# Mutating a helical minibinder against Hcp

A protein surface that mixes carboxylates with small nonpolar patches poses an awkward problem: a binder has to cover the patches without stripping water from charges it cannot pair. The site studied here was such a surface, formed by strands and loops of Hcp, the type VI secretion system tube protein, from Acanthopleuribacteraceae.

Target sequence: MTNYAYIECPIAGESPDAGFEGQIRVHEMSVSSALPVSELDNNIKGRRTRQPFIFRSETGKHTPGFYQHLFNNLEMADLTVHMVKPDIKGDQFEYFTIKFKELKVIKVGTYKMHVHAPHSGNYVDEDEISLVYGEVTYCYNEDGIEVMDRHDNK

Starting binder, 91 residues: HSEIVSEANRLLIKLRSERTKAVQAGKEGVDPELLKEFQSALRKAIAEARRTRDKDLQKNIRIKMIVVRFFGGKFDPELEEEFAELVEELQ

Predicted starting complex, target first:
């Protein structure tokens, strides 16, 4: 059994999974924020930086829509990441949620696996999609702990 | 096995599915009739958790409520109070 994360946004995906139908199954993702620190005294030396939200997913129904957003510099109002894991009984539950607002697609790459590569029968064609965002909210759902950040100076 | 928990799960799945369709169609909001049914199911689950002192069920209820709030769902103040009371009692 594969534990996916799921993306819910205006662009439709192909997930058949109960409760996540039509969302985008996520194979891999990252998002991070950092403070610049002086190497000399460990003092903060500037504003925090945020890395783009980057995800990988199977090339499919959603792929042209992300290229369209990139080509036309379209803004996406909201995108939500639903992160799931099994509970003690083996039922999946959403333990962590990341909500982005005011997004723009800044990169879409599509990668075809080399048909003669060893073990290529176990891989699928994938996209890598990068978005910047004006706001992000992180929520740990078991305790209802959430934190939000906005980009003050975009 | 509790039919109460199964019904709450079924309604949450329906809420997610309808919310996803709405987002993809450029619409806002949560289906108010589904939300009303979901709240009724949560009240039954709260009562069951209280009756049996089931902390795992309490946790399950909390997660469902938080997820639906991310959909933009707004629960009745009475339901919010009922859940807060459950949390205090099982502490």
């Amino acid at each position: 059994m594969t534990n996916y994360a799921y993306i819910e946004c205006p662009i439709a995906g192909e997930s058949p999974d109960a409760g996540f139908e039509g969302q985008i199954r996520v194979h891999e993702m990252s998002v991070s924020s950092a403070l610049p620190v002086s190497e000399l005294d460990n003092n903060i030396k500037g504003r925090r930086t945020r890395q783009p939200f980057i995800f990988r997913s199977e090339t499919g129904k959603h792929t042209p829509g992300f290229y369209q957003h990139l080509f036309n510099n379209l803004e996406m109002a909201d995108l939500t990441v639903h992160m799931v894991k099994p509970d003690i009984k083996g039922d999946q539950f959403e333990y962590f949620t990341i909500k982005f607002k005011e997004l723009k697609v800044i990169k879409v790459g599509t990668y075809k696996m080399h048909v003669h590569a060893p073990h290529s029968g176990n891989y699928v064609d994938e996209d890598e999609i990068s978005l910047v965002y004006g706001e992000v909210t992180y929520c740990y759902n078991e305790d209802g702990i959430e934190v939000m950040d906005r980009h003050d100076n975009k | 096995h509790s039919e109460i928990v199964s019904e709450a799960n079924r309604l949450l799945i329906k809420l997610r599915s309808e919310r996803t369709k709405a987002v993809q169609a450029g619409k806002e909001g949560v289906d108010p009739e589904l939300l009303k049914e979901f709240q009724s199911a949560l009240r039954k689950a709260i009562a069951e958790a209280r009756r049996t002192r089931d902390k795992d069920l309490q946790k399950n209820i909390r997660i469902k409520m938080i997820v639906v709030r991310f959909f933009g769902g707004k629960f009745d103040p009475e339901l919010e109070e009922e859940f807060a009371e459950l949390v205090e009692e099982l502490q």

All structures and outcomes were computed, and none was measured by experiment. Each mutant was built on the incumbent, the best design up to that point, and compared with it. Mutations always refer to the binder.

## Gln24→Phe

Versus the starting design, Gln24→Phe was predicted to bind worse. An aromatic ring replaced an amide on helix 1, but neither design could be placed reliably on Hcp, so contacts could not explain the loss.

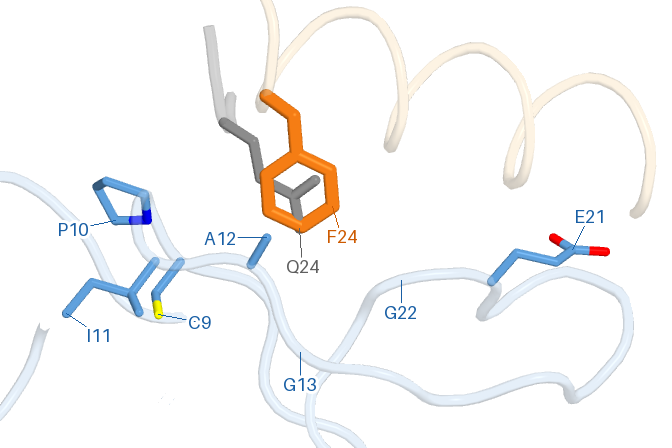
Gln24→Phe, with the old side chain in gray, the new one in orange, and target residues including Pro10, Ala12 and Gly22 in blue. Dashes in these pictures mark polar contacts in a single prediction; the discussion ignores those that don't recur across predictions.

## Arg16→His

The binder carrying Arg16→His underperformed the incumbent in predicted binding. Histidine is shorter than arginine and mostly neutral, but with no dependable model of either complex, the role of this helix 1 position remained unclear.

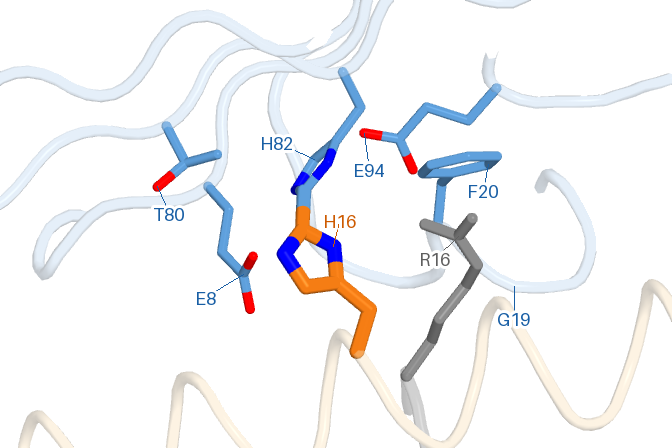
Arg16→His near target Gly19, Phe20 and Glu94.

## Ile13→Leu/Ile63→Trp

Ile13→Leu/Ile63→Trp gave a better predicted binder and became the incumbent. A defined binding geometry appeared, with Leu13 on helix 1 resting against target Ala18 and Gly19, and Trp63 on helix 3 against target Phe93, Glu94 and Asn141. The broad indole plausibly helped seat the binder, although the two mutations were not tested separately.

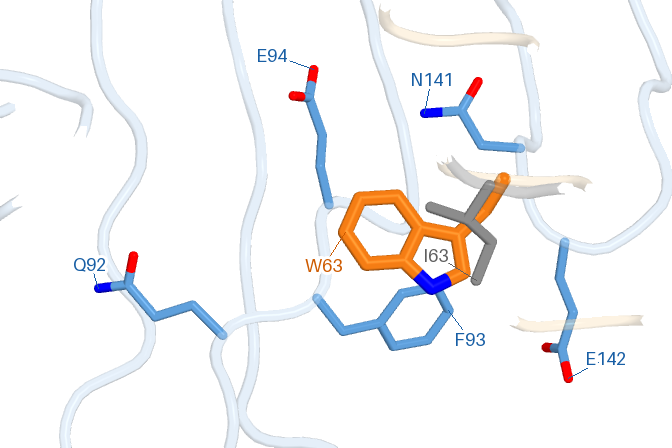
Ile63→Trp near target Phe93, Glu94 and Asn141.

## Phe70→Val

With Phe70→Val, the binder was expected to hold Hcp about as tightly as the incumbent, and Phe70 stayed. On helix 3, the ring had covered target Thr97, Lys99 and Cys139. Valine still touched Thr97 and made a backbone hydrogen bond to Lys99, perhaps offsetting the packing lost here and at binder Lys59, Arg62 and Trp63.

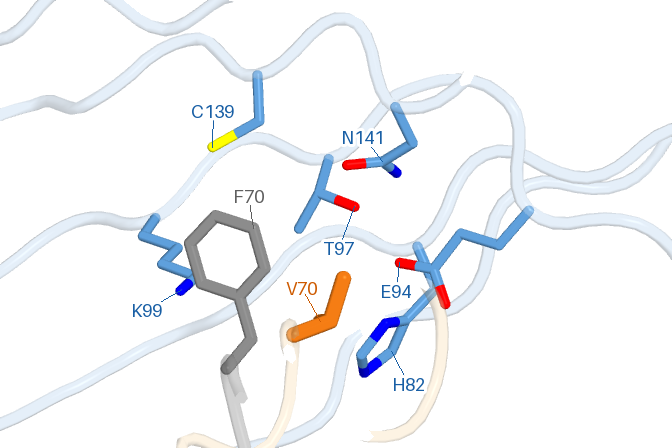
Phe70→Val near target Thr97, Lys99 and Cys139.

## Arg16→Tyr/Lys59→Arg

Arg16→Tyr/Lys59→Arg read as a large loss in computed affinity, and the mutant had no reliable placement. Arg16 had lain against target Gly19 and Phe20 and formed a salt bridge with Glu94, while Lys59 on helix 3 had paired with target Glu142. Since only the tyrosine removed a charge, it was the likelier cause.

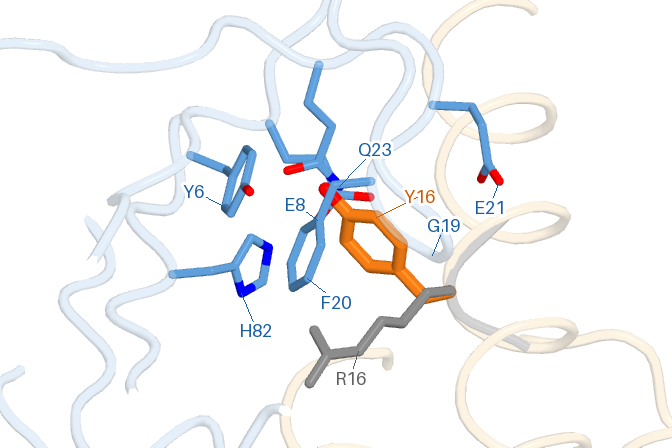
Arg16→Tyr, overlaid on the earlier design's pose, near target Gly19, Phe20 and Glu21.

## Asn9→Thr/Thr20→Gln/Trp63→Leu

Under Asn9→Thr/Thr20→Gln/Trp63→Leu, predicted binding was far worse and the geometry became uncertain. On helix 1, Asn9 had hydrogen-bonded to target Asp91, and Thr20 to target Glu8 and Gln23. Changing their reach could have broken those bonds, while leucine offered less surface than Trp63 had laid against target Phe93, Glu94 and Asn141.

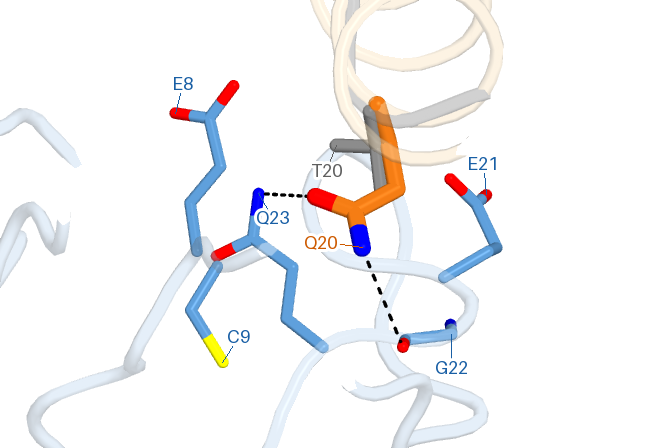
Thr20→Gln near target Glu8 and Gln23.

## Ile66→Gln

Against the incumbent, Ile66→Gln was predicted to bind far better, and it was carried forward. On helix 3, isoleucine had touched only target Asn141. Glutamine kept that contact, reached target Cys139 and hydrogen-bonded to Glu146, suggesting that an amide suited this polar edge better than a branched hydrocarbon.

Elsewhere, binder Arg19 gained a salt bridge with target Glu8 as Thr20 lost its hydrogen bonds to that residue. Binder Arg62 and Trp63 added packing against target Glu142 and Gln92, respectively.

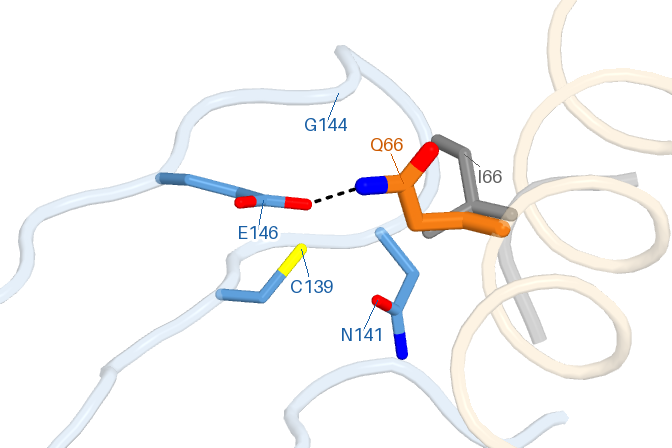
Ile66→Gln near target Cys139, Asn141, Gly144 and Glu146.

## Arg16→Met/Lys59→Met

The mutant carrying Arg16→Met/Lys59→Met fell far short of the incumbent in modelled binding. Met16 still lay against target Gly19 and Phe20, and Met59 against target Glu142, but the respective salt bridges to target Glu94 and Asp143 were gone. This pointed to charge as important at one or both positions, although some packing also shifted elsewhere.

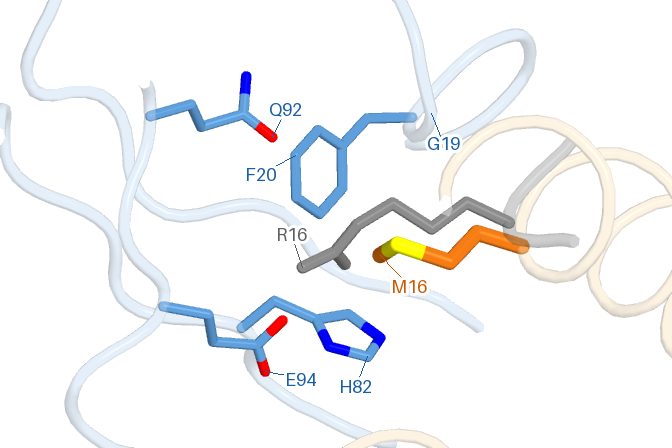
Arg16→Met near target Gly19, Phe20 and Glu94.

## Leu13→Tyr/Gln24→Glu

Leu13→Tyr/Gln24→Glu made a much worse predicted binder, with no trustworthy bound arrangement. Leu13 had touched target Gly19, while Gln24 had touched target Ala12 and hydrogen-bonded to the Gly22 backbone. Tyrosine may have crowded the loop, or glutamate may have hurt by replacing a hydrogen-bond donor with a negative charge near an acidic surface.

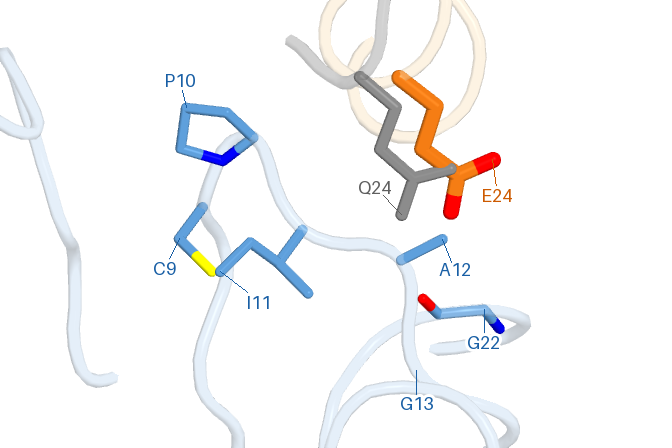
Gln24→Glu, overlaid on the earlier design's pose, near target Cys9, Ala12 and Gly22.

## Arg62→Gly/Val67→Ile

With Arg62→Gly/Val67→Ile, the binder was expected to hold Hcp much more loosely, and its position was unresolved. Arg62 had lain along target Glu142 and Asp143, hydrogen-bonding to the Glu142 backbone, and Val67 had touched target Glu94. Glycine removed the arginine side chain and may have destabilized helix 3, though crowding by isoleucine was also possible.

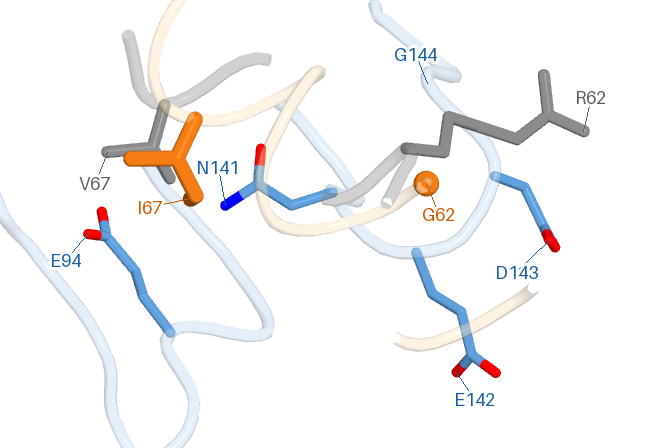
Arg62→Gly/Val67→Ile near target Glu94, Glu142 and Asp143.

## Val23→Leu/Phe70→Val/Lys74→Glu

Val23→Leu/Phe70→Val/Lys74→Glu came out as a loss in predicted affinity. On helix 1, Leu23 kept valine's contacts with target Glu8 and Cys9 but lost Pro10. Val70 retained the ring's packing partners, and loop residue 74 made no lasting contact in either form. Binder Thr20 and Gln24 gained hydrogen bonds, but reduced packing by Lys59, Arg62 and Trp63 may have outweighed them.

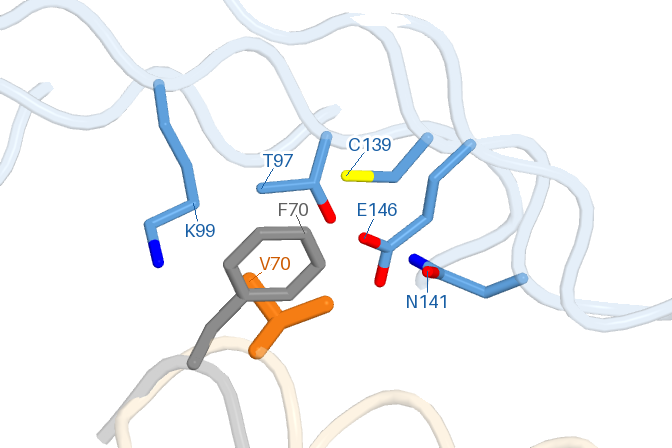
Phe70→Val near target Thr97, Lys99, Cys139 and Glu146.

## Arg16→Trp/Gln24→His/Arg62→Asn

Under Arg16→Trp/Gln24→His/Arg62→Asn, computed binding was far worse, and no clear complex emerged. The mutations removed the arginines facing target Glu94 and the Glu142–Asp143 loop, along with the amide bonded to the target Gly22 backbone. Lost charge complementarity was a reasonable explanation, but no single mutation could be blamed.

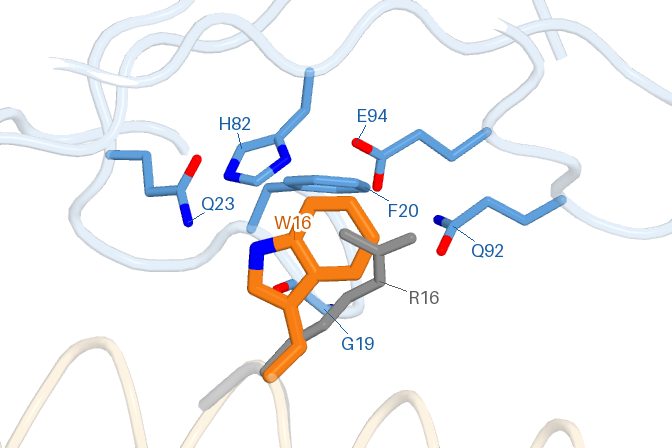
Arg16→Trp, overlaid on the earlier design's pose, near target Gly19, Phe20 and Glu94.

## Val23→Leu/Phe71→Ser/Phe75→Tyr

Versus the incumbent, Val23→Leu/Phe71→Ser/Phe75→Tyr was predicted to bind better, and all three mutations were kept. Leu23 covered target Glu8, Cys9 and Pro10, as valine had. Phe71 on helix 3 had only grazed target Glu8 and His82, and neither Ser71 nor either residue at loop position 75 made a persistent contact.

Binder Thr20 gained packing and a hydrogen bond with target Glu8, and Gln24 bonded to the target Cys9 backbone, while Gln66 lost touch with target Cys139. The same gains had appeared in the earlier, unsuccessful Leu23 mutant, so they did not by themselves explain the improvement.

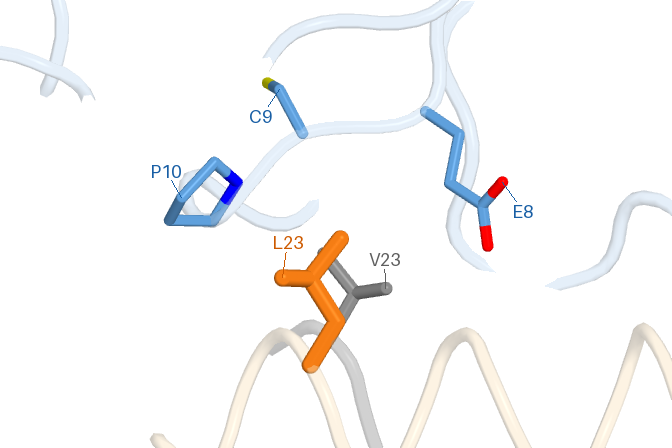
Val23→Leu near target Glu8, Cys9 and Pro10.

## Leu13→Asn/Leu23→Tyr/Trp63→Ser

The binder carrying Leu13→Asn/Leu23→Tyr/Trp63→Ser trailed the incumbent in predicted binding. Asn13 and Tyr23 preserved the leucines' contacts, and Tyr23 added a hydrogen bond to the target Asp78 backbone. Ser63 touched target Asn141 and bonded to the Glu142 backbone but no longer covered Gln92, Phe93 and Glu94, a plausible source of the loss. Binder Lys59 also lost its salt bridge with target Glu142.

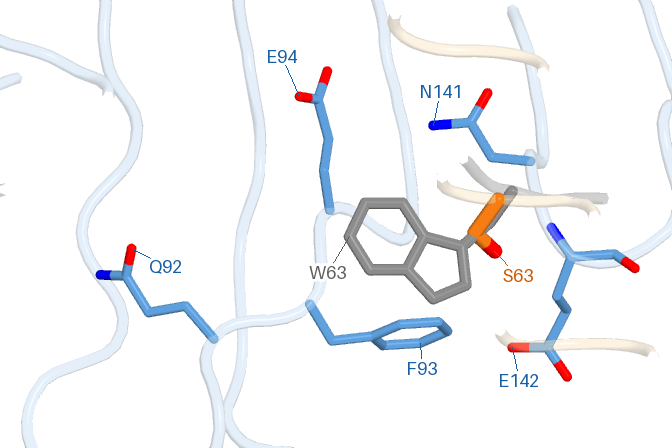
Trp63→Ser near target Gln92, Phe93, Glu94, Asn141 and Glu142.

## Leu13→His/Arg16→His/Arg19→Lys

Leu13→His/Arg16→His/Arg19→Lys yielded a far worse modelled binder. Along helix 1, His13 kept its packing and added a hydrogen bond to target Gln92, and Lys19 preserved the salt bridge with target Glu8. His16 still touched target Gly19 but lost Phe20 and the Glu94 salt bridge, making it the main suspect. Binder Trp63 also slipped off target Gln92.

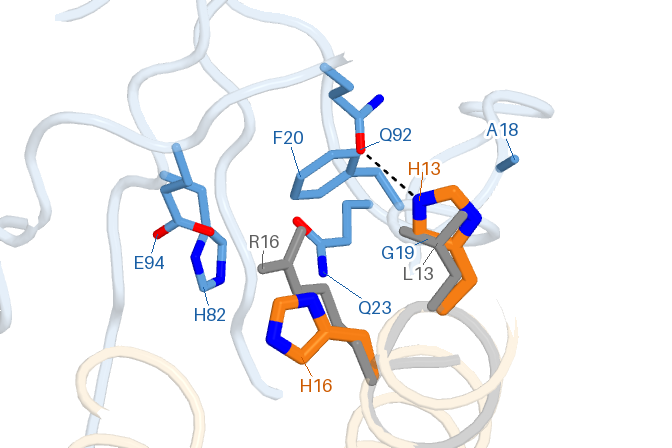
Leu13→His/Arg16→His near target Ala18, Gly19, Phe20, Gln92 and Glu94.

## Trp63→Ile

With Trp63→Ile, the binder was predicted to hold Hcp more loosely. Isoleucine reached target Phe93, Asn141 and Glu142 but not Gln92 or Glu94, and binder Lys59 lost its salt bridge with target Asp143. This reversion isolated the benefit of tryptophan, which probably came from spanning more of the target strand while still touching the neighboring loop.

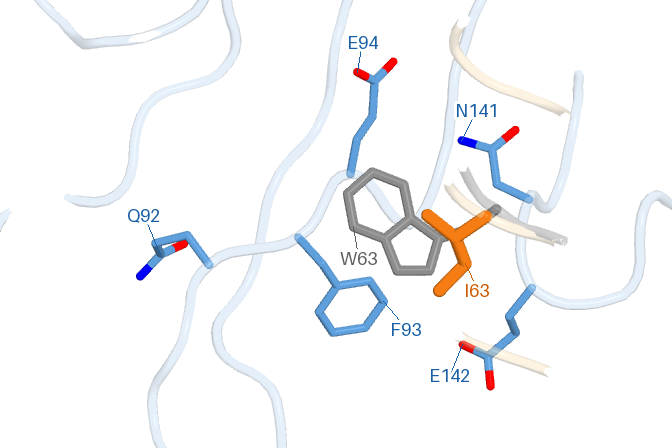
Trp63→Ile near target Gln92, Phe93, Glu94, Asn141 and Glu142.

## The final design and what Hcp wants

The best design carried Ile13→Leu/Val23→Leu/Ile63→Trp/Ile66→Gln/Phe71→Ser/Phe75→Tyr. It had a confidently modelled interface and was predicted to bind far better than the start.

Final sequence: HSEIVSEANRLLLKLRSERTKALQAGKEGVDPELLKEFQSALRKAIAEARRTRDKDLQKNIRWKMQVVRFSGGKYDPELEEEFAELVEELQ

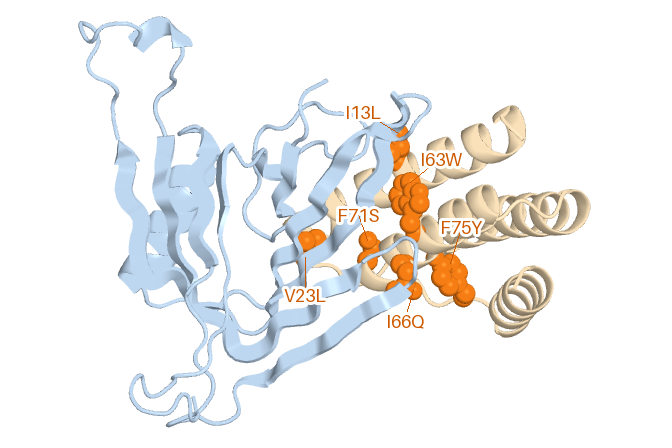
The final complex, with Hcp in pale blue, the binder in pale orange, and side chains that differ from the start as orange spheres.

The predictions favored a binder whose helices 1 and 3 met the target's acids with long cationic side chains: Arg16 at Glu94, Arg19 at Glu8, and Lys59 and Arg62 along Glu142 and Asp143. Single mutations supported a broad aromatic at binder position 63 and a polar amide at 66, although Gln66 ended up against target Asn141 and Gly144 without its earlier hydrogen bond.

Around these, binder Ser17, Thr20 and Gln24 supplied hydrogen bonds, and Leu13, Leu23, Val67 and Phe70 supplied nonpolar packing, with valine tolerated at 70 when tried alone. The predictions argued against shrinking Trp63 or replacing Arg16 or Gln24. They also disfavored removing the charge at binder position 59 or 62, though that evidence came only from combined mutations.